Researcher: The target is a bacterial DUF2778 domain-containing protein, possibly just one domain of it, and the binder is a nanobody.

Target: MYRYHQSTGVFERDGVTLFTGYAGHGAGVNNPSLQQQHNVGPLPQGRYTMLQFVAKATKTGLGTIRLQPDPANQMFGRSAFCIHGDNSAHNRSASTGCIIIGRAPDRQAIWNDPDHDVEVVG

Starting nanobody: DVQLVESGGGLVNPGGSLRLSCAASGRSIRYDDMGWFRQAPGKEREFVVAISVDGRTYDAVSLEGRFTISRDNAKNTVYLQINSLRPEDTAVYYCASITLWDGADLSYARDYDYWGQGTLVTVSS

A model of the two together, with the target as the first chain:
């Protein structure tokens, strides 16, 4: 089980920290209280399944993992979240809610793991 | 790219029901969020209802639950069921998809990547 922590950006597997990324934009970066806010907050808390790997995505670039929310999640009308890379400026502004893990080989390694379950927590 | 073609519009009496279809081609919509919008004469385009890839639905509260979306991935088609039709529902109805994922709000027209050309629904007064 992968787990992403909204408040810290920590991305872990079975309790072991693997990476630190971010989700959200501006005041919403690492801010669980804004998870309902369109284009600002991180993707909502809950369970997700890694649905699809897109090697070269039009909007998000190389190595994009599409996330399907569990039906029990409260999504607040938000959808289409991914794990993808940062922008070329590396200025922590590439997300409007998606999880950013900066290195493409790391995203490939996540997808190649047969465990495609991700829990997003506060 | 996906092409969306709406059908099923026409003239209907108040209180009646109508089912619109949105046939997709070019690619499967299996991994797309899908939505219906409408534009009445002289008004801005407004959100009606959407269905996410995981099957949950969202509708405009002002429409009082009279609009129901469903999808049939095997037929690559999305439907809009409209019940208890009112003259105010007269509009061109558009199907749209969120195909290029980068986080989205299902009620926000600017987050939709592909649009159909619309089908006219006229409710007699």
């Amino acid at each position: 089980m992968y787990r992403y922590h909204q408040s810290t950006g920590v991305f872990e597997r079975d309790g072991v920290t693997l990476f630190t990324g971010y989700a959200g934009h501006g005041a919403g970066v690492n801010n669980p209280s804004l998870q309902q806010q369109h284009n600002v907050g991180p993707l909502p808390q809950g369970r997700y399944t890694m649905l699809q790997f897109v090697a070269k995505a039009t909007k998000t670039g190389l190595g994009t993992i599409r996330l399907q929310p569990d039906p029990a999640n409260q999504m607040f009308g938000r959808s289409a979240f991914c794990i993808h890379g940062d922008n070329s400026a590396h200025n922590r502004s590439a997300s409007t809610g998606c999880i950013i893990i900066g290195r493409a080989p790391d995203r490939q390694a996540i997808w190649n793991d047969p465990d495609h379950d991700v829990e997003v927590v506060g | 790219d996906v092409q969306l073609v709406e059908s099923g519009g026409g003239l209907v009496n108040p209180g009646g029901s109508l089912r619109l279809s949105c046939a997709a081609s070019g690619r499967s919509i299996r991994y797309d969020d899908m939505g219906w919008f409408r534009q009445a004469p002289g008004k801005e385009r407004e959100f009606v209802v959407a269905i996410s890839v995981d099957g949950r639905t969202y509708d405009a509260v002002s429409l009082e639950g009279r609009f129901t979306i469903s999808r049939d991935n095997a037929k690559n088609t999305v439907y809009l069921q409209i019940n208890s039709l009112r003259p105010e529902d007269t509009a061109v109805y558009y199907c749209a998809s969120i195909t290029l994922w980068d986080g989205a709000d299902l009620s926000y027209a600017r987050d939709y990547d592909y649009w159909g050309q619309g089908t006219l629904v006229t409710v007699s007064s």

Where does it sit?

Modeller: Its CDR3 runs along the target's G77 to A80 loop, pairing backbone to backbone, and also reaches H38, K59 and R66. CDR1 touches the target's strand residue L51, while CDR2 meets the loop around P71. Numbering is sequential along each chain, not an antibody scheme. All effects on binding here are judged from computed structures of the complex, not from measurements.

Researcher: With that design as the baseline, what does G to D at position 103 do?

Modeller: It is predicted to be deleterious. This CDR3 residue keeps its backbone hydrogen bond to the target's A80 and adds a salt bridge to R78 and bonds to T96 and G97, but the binder's D102 loses its own bond to T96. Burying a charge or losing glycine's flexibility may outweigh the gains. G103 stays.

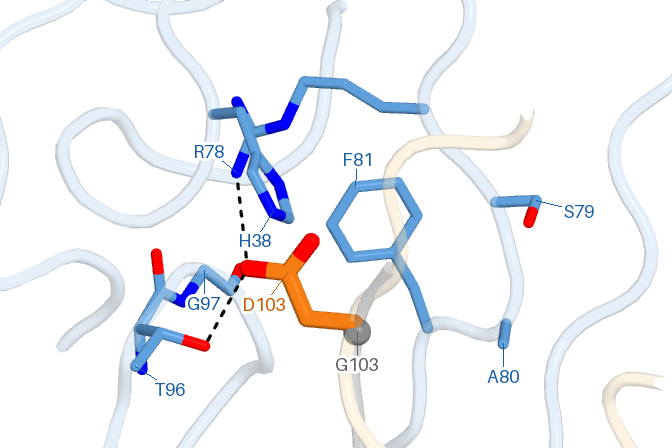
G to D at position 103, with the old side chain gray, the new one orange, and target residues including R78, A80 and T96 blue. These views use one predicted model apiece and draw its polar contacts as dashes; the text follows the consensus of the predictions, so the two can differ.

Researcher: And L to I at position 100, also in CDR3?

Modeller: The prediction is deleterious, so the baseline stands. Leucine rests against the target's T58 and K59, whereas isoleucine reaches only K59, and the binder's D113 loses its salt bridge to that lysine. Branching nearer the backbone may fit less well here.

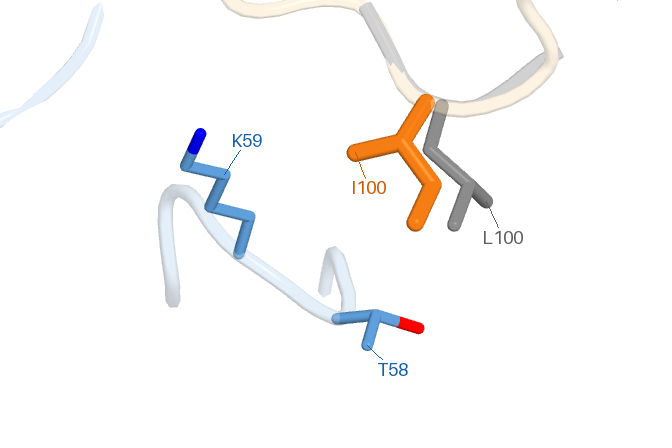
L to I at position 100, beside the target's T58 and K59.

Researcher: What about D to M at position 102 together with D to Y at position 113?

Modeller: That pair is predicted to be strongly deleterious and is dropped. The variant has no reliable placement on the target. In the baseline both CDR3 aspartates contact the target's K59, and D102 also bonds to H84 and T96. Losing these polar anchors is a plausible cause, though neither edit can be blamed individually.

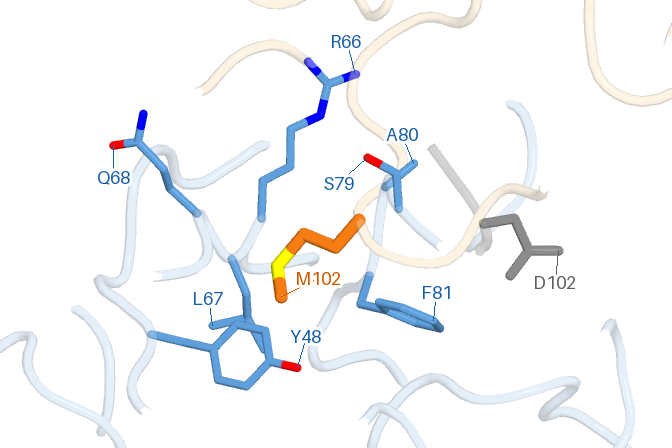
D to M at position 102, overlaid on the baseline's pose, with target residues including R66, S79 and A80.

Researcher: In CDR2, how does S to Y at position 52 fare?

Modeller: It comes out neutral in the prediction. Serine only grazes the target's S79, while tyrosine lies against M75 and S79 and bonds to the R78 backbone. There seems to be room for a ring, but the extra contacts bring no clear gain, and S52 is kept.

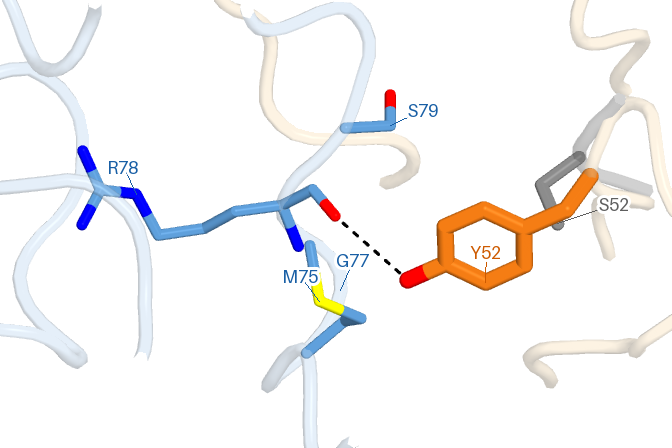
S to Y at position 52, near the target's M75, R78 and S79.

Researcher: What of L to D at position 100 with R to S at position 110?

Modeller: Together they are predicted to be beneficial, and both enter the baseline. D100 gives up leucine's contact with the target's T58 but makes a backbone hydrogen bond with K59, and the binder's D102 gains a salt bridge to K59. Position 110 has no consistent target contact before or after. Both edits make CDR3 more negative, which may suit the target's basic K59 and R66, but the credit cannot be divided.

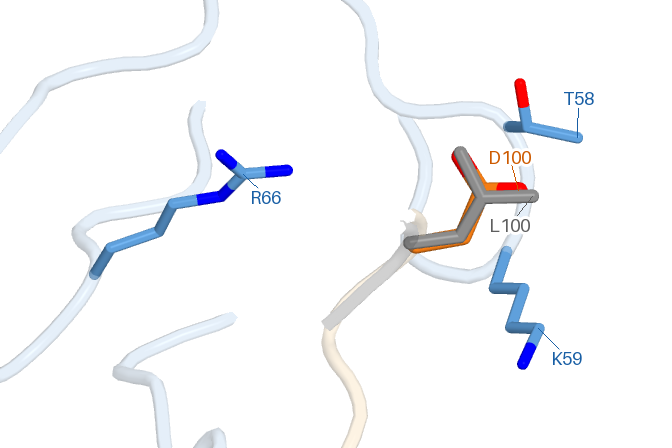
L to D at position 100, with the target's T58, K59 and R66.

Researcher: And D to H at position 105, further along CDR3?

Modeller: A beneficial effect is predicted, so H105 is carried forward. Aspartate touches only the target's H38. Histidine adds contact with G77 and a hydrogen bond to the F76 backbone, and the binder's D111 now bonds to H38, although the D102 salt bridge lapses. A largely uncharged side chain may sit more comfortably beside those backbone groups.

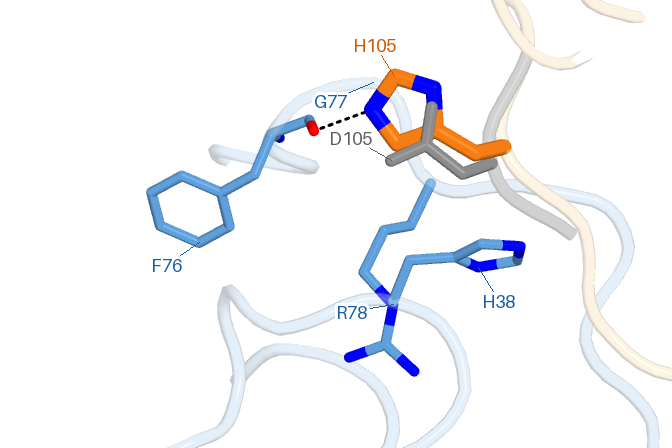
D to H at position 105, among the target's H38, F76 and G77.

Researcher: What happens in CDR1 with Y to K at position 31?

Modeller: The edit is predicted to be severely deleterious, leaving no dependable model of the complex. Tyrosine lies on the target's L51 and Q52. Lysine lacks that flat face and brings positive charge toward the target's R66, either of which could explain the loss. Y31 remains.

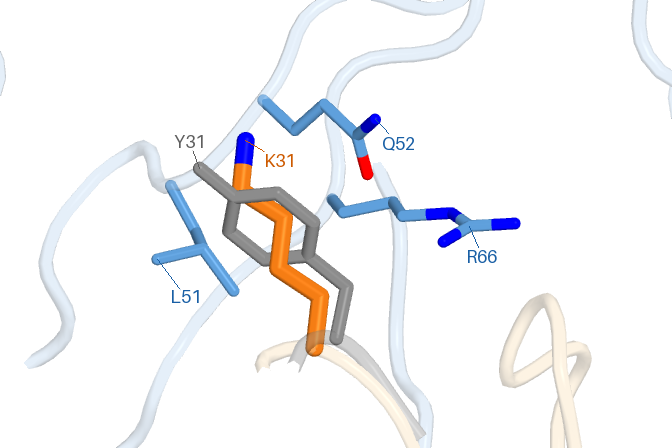
Y to K at position 31, overlaid on the baseline's pose, with the target's L51, Q52 and R66.

Researcher: Back at position 100, what about D to G?

Modeller: That is predicted to be deleterious, and D100 stays. Glycine merely brushes the target's K59 and A80, losing aspartate's packing and backbone bond with K59. The side chain probably helps hold the loop against the lysine.

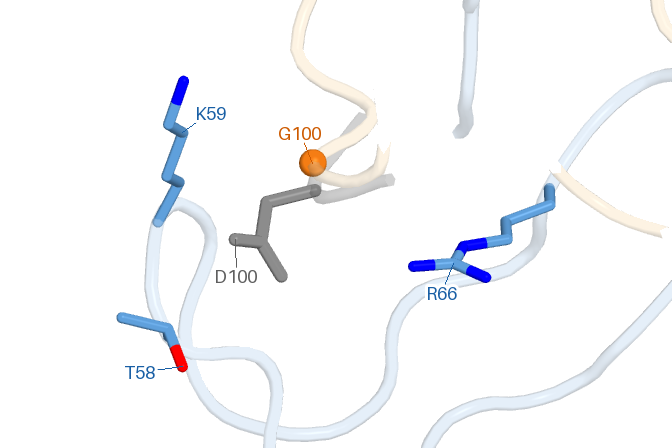
D to G at position 100, next to the target's T58 and K59.

Researcher: How about V to F at position 53, in CDR2?

Modeller: This variant is predicted to be beneficial and becomes the baseline. Valine touches only the target's L51, whereas phenylalanine spans L51, Q68 and P69. The binder's D54 loses contact with Q68 and its R56 loses a bond to P71, but covering more of this partly nonpolar strand surface apparently compensates.

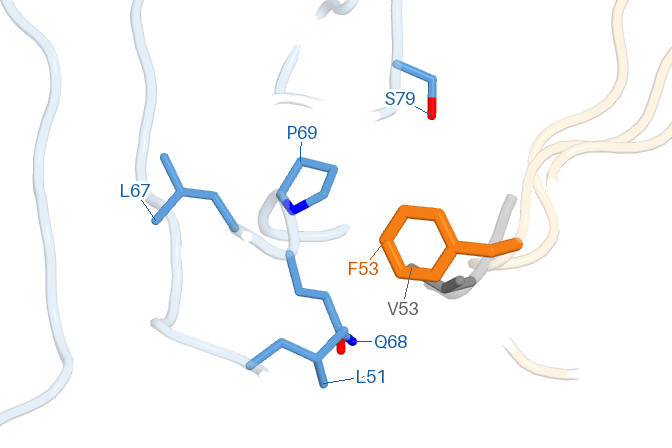
V to F at position 53, facing the target's L51, Q68 and P69.

Researcher: And H to T at position 105?

Modeller: Neutral is the prediction, so H105 is retained. Threonine bonds directly to the target's H38 but gives up histidine's contacts with F76, G77 and R78, and the binder's D111 lets go of H38. Since both residues do about equally well, histidine's advantage over aspartate may lie more in removing the charge than in adding a ring.

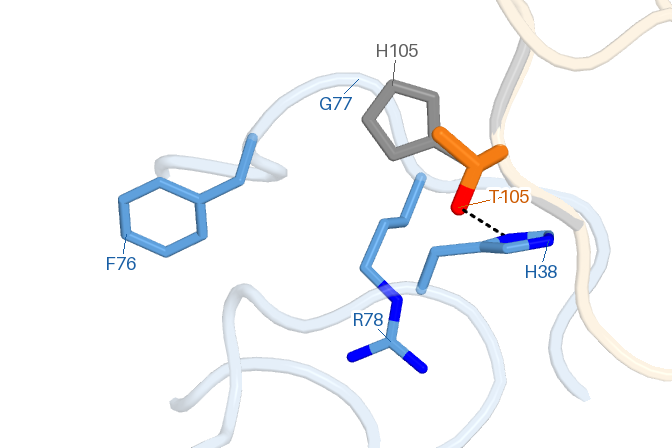
H to T at position 105, with the target's H38 and F76 to R78.

Researcher: What does D to E at position 33 do in CDR1?

Modeller: It is expected to be deleterious, and the baseline keeps aspartate. Either acid hydrogen-bonds to the target's S79, and the only loss is between the binder's D54 and the target's P69. The longer side chain may nudge its neighbours, but the contacts explain little.

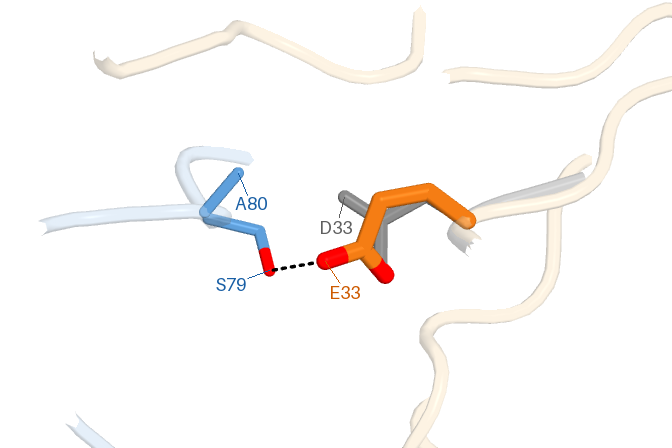
D to E at position 33, by the target's S79 and A80.

Researcher: In CDR2 again, what about R to L at position 56?

Modeller: The predicted effect is deleterious, so R56 stays. Arginine bonds to the backbone of the target's D70 and N73 and lies along P71 and M75. Leucine, shorter and unable to donate side-chain hydrogen bonds, makes no lasting contact. The binder's F53 and D54 also leave the target's P69, suggesting that arginine steadies CDR2.

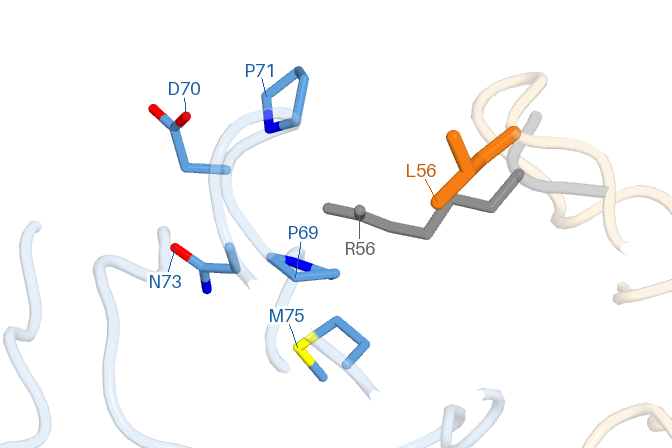
R to L at position 56, near the target's D70, P71, N73 and M75.

Researcher: And Y to L at position 108 with D to W at position 111, both in CDR3?

Modeller: The combination is predicted to be highly deleterious and is not kept. L108 still touches the target's H38, but W111 trades aspartate's bond to H38 for packing against T96. Further off, the binder's F53 leaves L51, and its T99 and D100 lose their backbone bonds to the target's R66 and K59. That suggests a wider shift, which cannot be pinned on either edit.

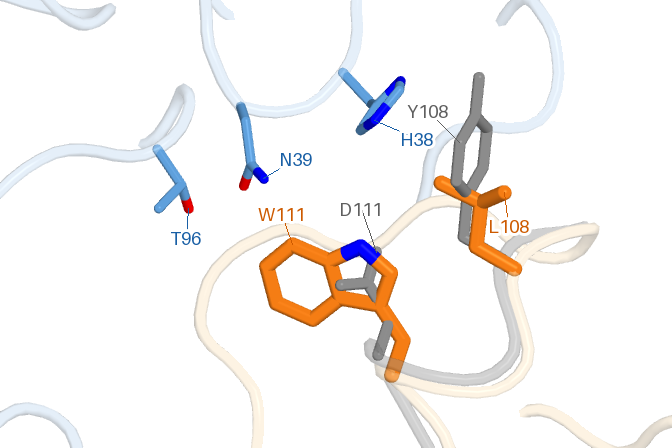
Y to L at position 108 and D to W at position 111, with the target's H38, N39 and T96.

Researcher: What about W to Y at position 101 with H to D at position 105?

Modeller: These are predicted to be deleterious together, leaving the baseline unchanged. Tyrosine meets the same target residues as tryptophan, R66, A80 and C82, while D105 keeps only H38. Aspartate has already fared less well than histidine there, so it may account for the drop, and the smaller ring's effect remains unknown.

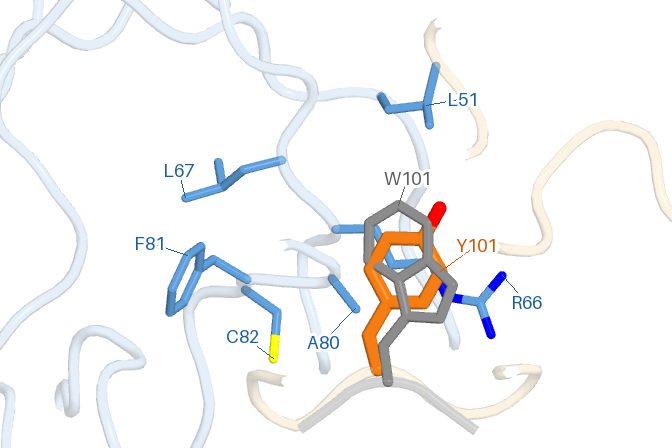
W to Y at position 101, against the target's R66, A80 and C82.

Researcher: And R to W at position 56?

Modeller: A large deleterious effect is predicted, and arginine again stays. Tryptophan lies against the target's M75 and G77 but forfeits the bonds to D70 and N73. As with leucine, the binder's F53 and D54 come off P69. Hydrophobic bulk seems a poor substitute for a long hydrogen-bond donor.

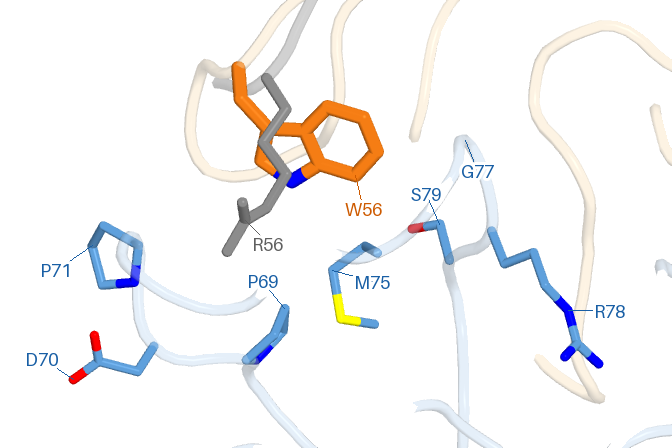
R to W at position 56, with the target's D70, P71, M75 and G77.

Researcher: Which design is best overall?

Modeller: The one carrying F53, D100, H105 and S110. It is predicted to be much better than the start, with a confidently modelled interface.

Its sequence: DVQLVESGGGLVNPGGSLRLSCAASGRSIRYDDMGWFRQAPGKEREFVVAISFDGRTYDAVSLEGRFTISRDNAKNTVYLQINSLRPEDTAVYYCASITDWDGAHLSYASDYDYWGQGTLVTVSS

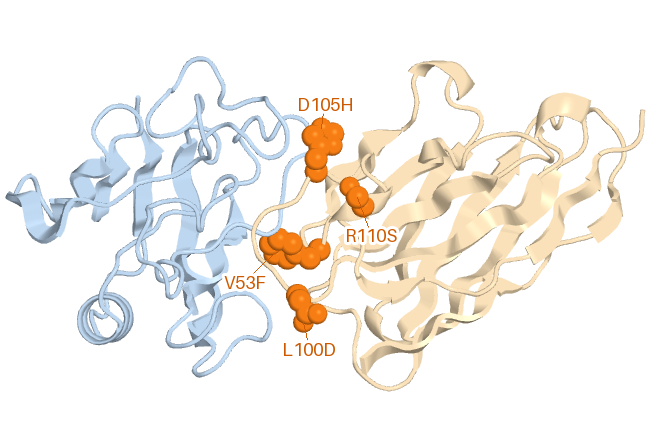
The final complex, with the target pale blue, the binder pale orange, and side chains that differ from the start as orange spheres.

Researcher: So what does this target want from a binder?

Modeller: The predictions favor a CDR3 whose residues 103, 104 and 106 pair with the target's G77 to A80 backbone, with glycine at 103 and W101 resting on R66, A80 and C82. They favor aspartates at binder positions 100, 102 and 113 around the target's K59, and histidine or threonine at 105 beside H38, with Y108 and D111 kept as a pair. Elsewhere, the binder's aromatic Y31 and F53 cover the target's L51, its short D33 bonds to S79, and its R56 reaches the backbone of D70 and N73.

They disfavor aspartate at 103 or 105, lysine at 31, glutamate at 33, isoleucine or glycine at 100, leucine or tryptophan at 56, and replacing both acids at 102 and 113. Extra contacts alone are not enough, as the predicted gains come with side chains suited to the local charge and shape.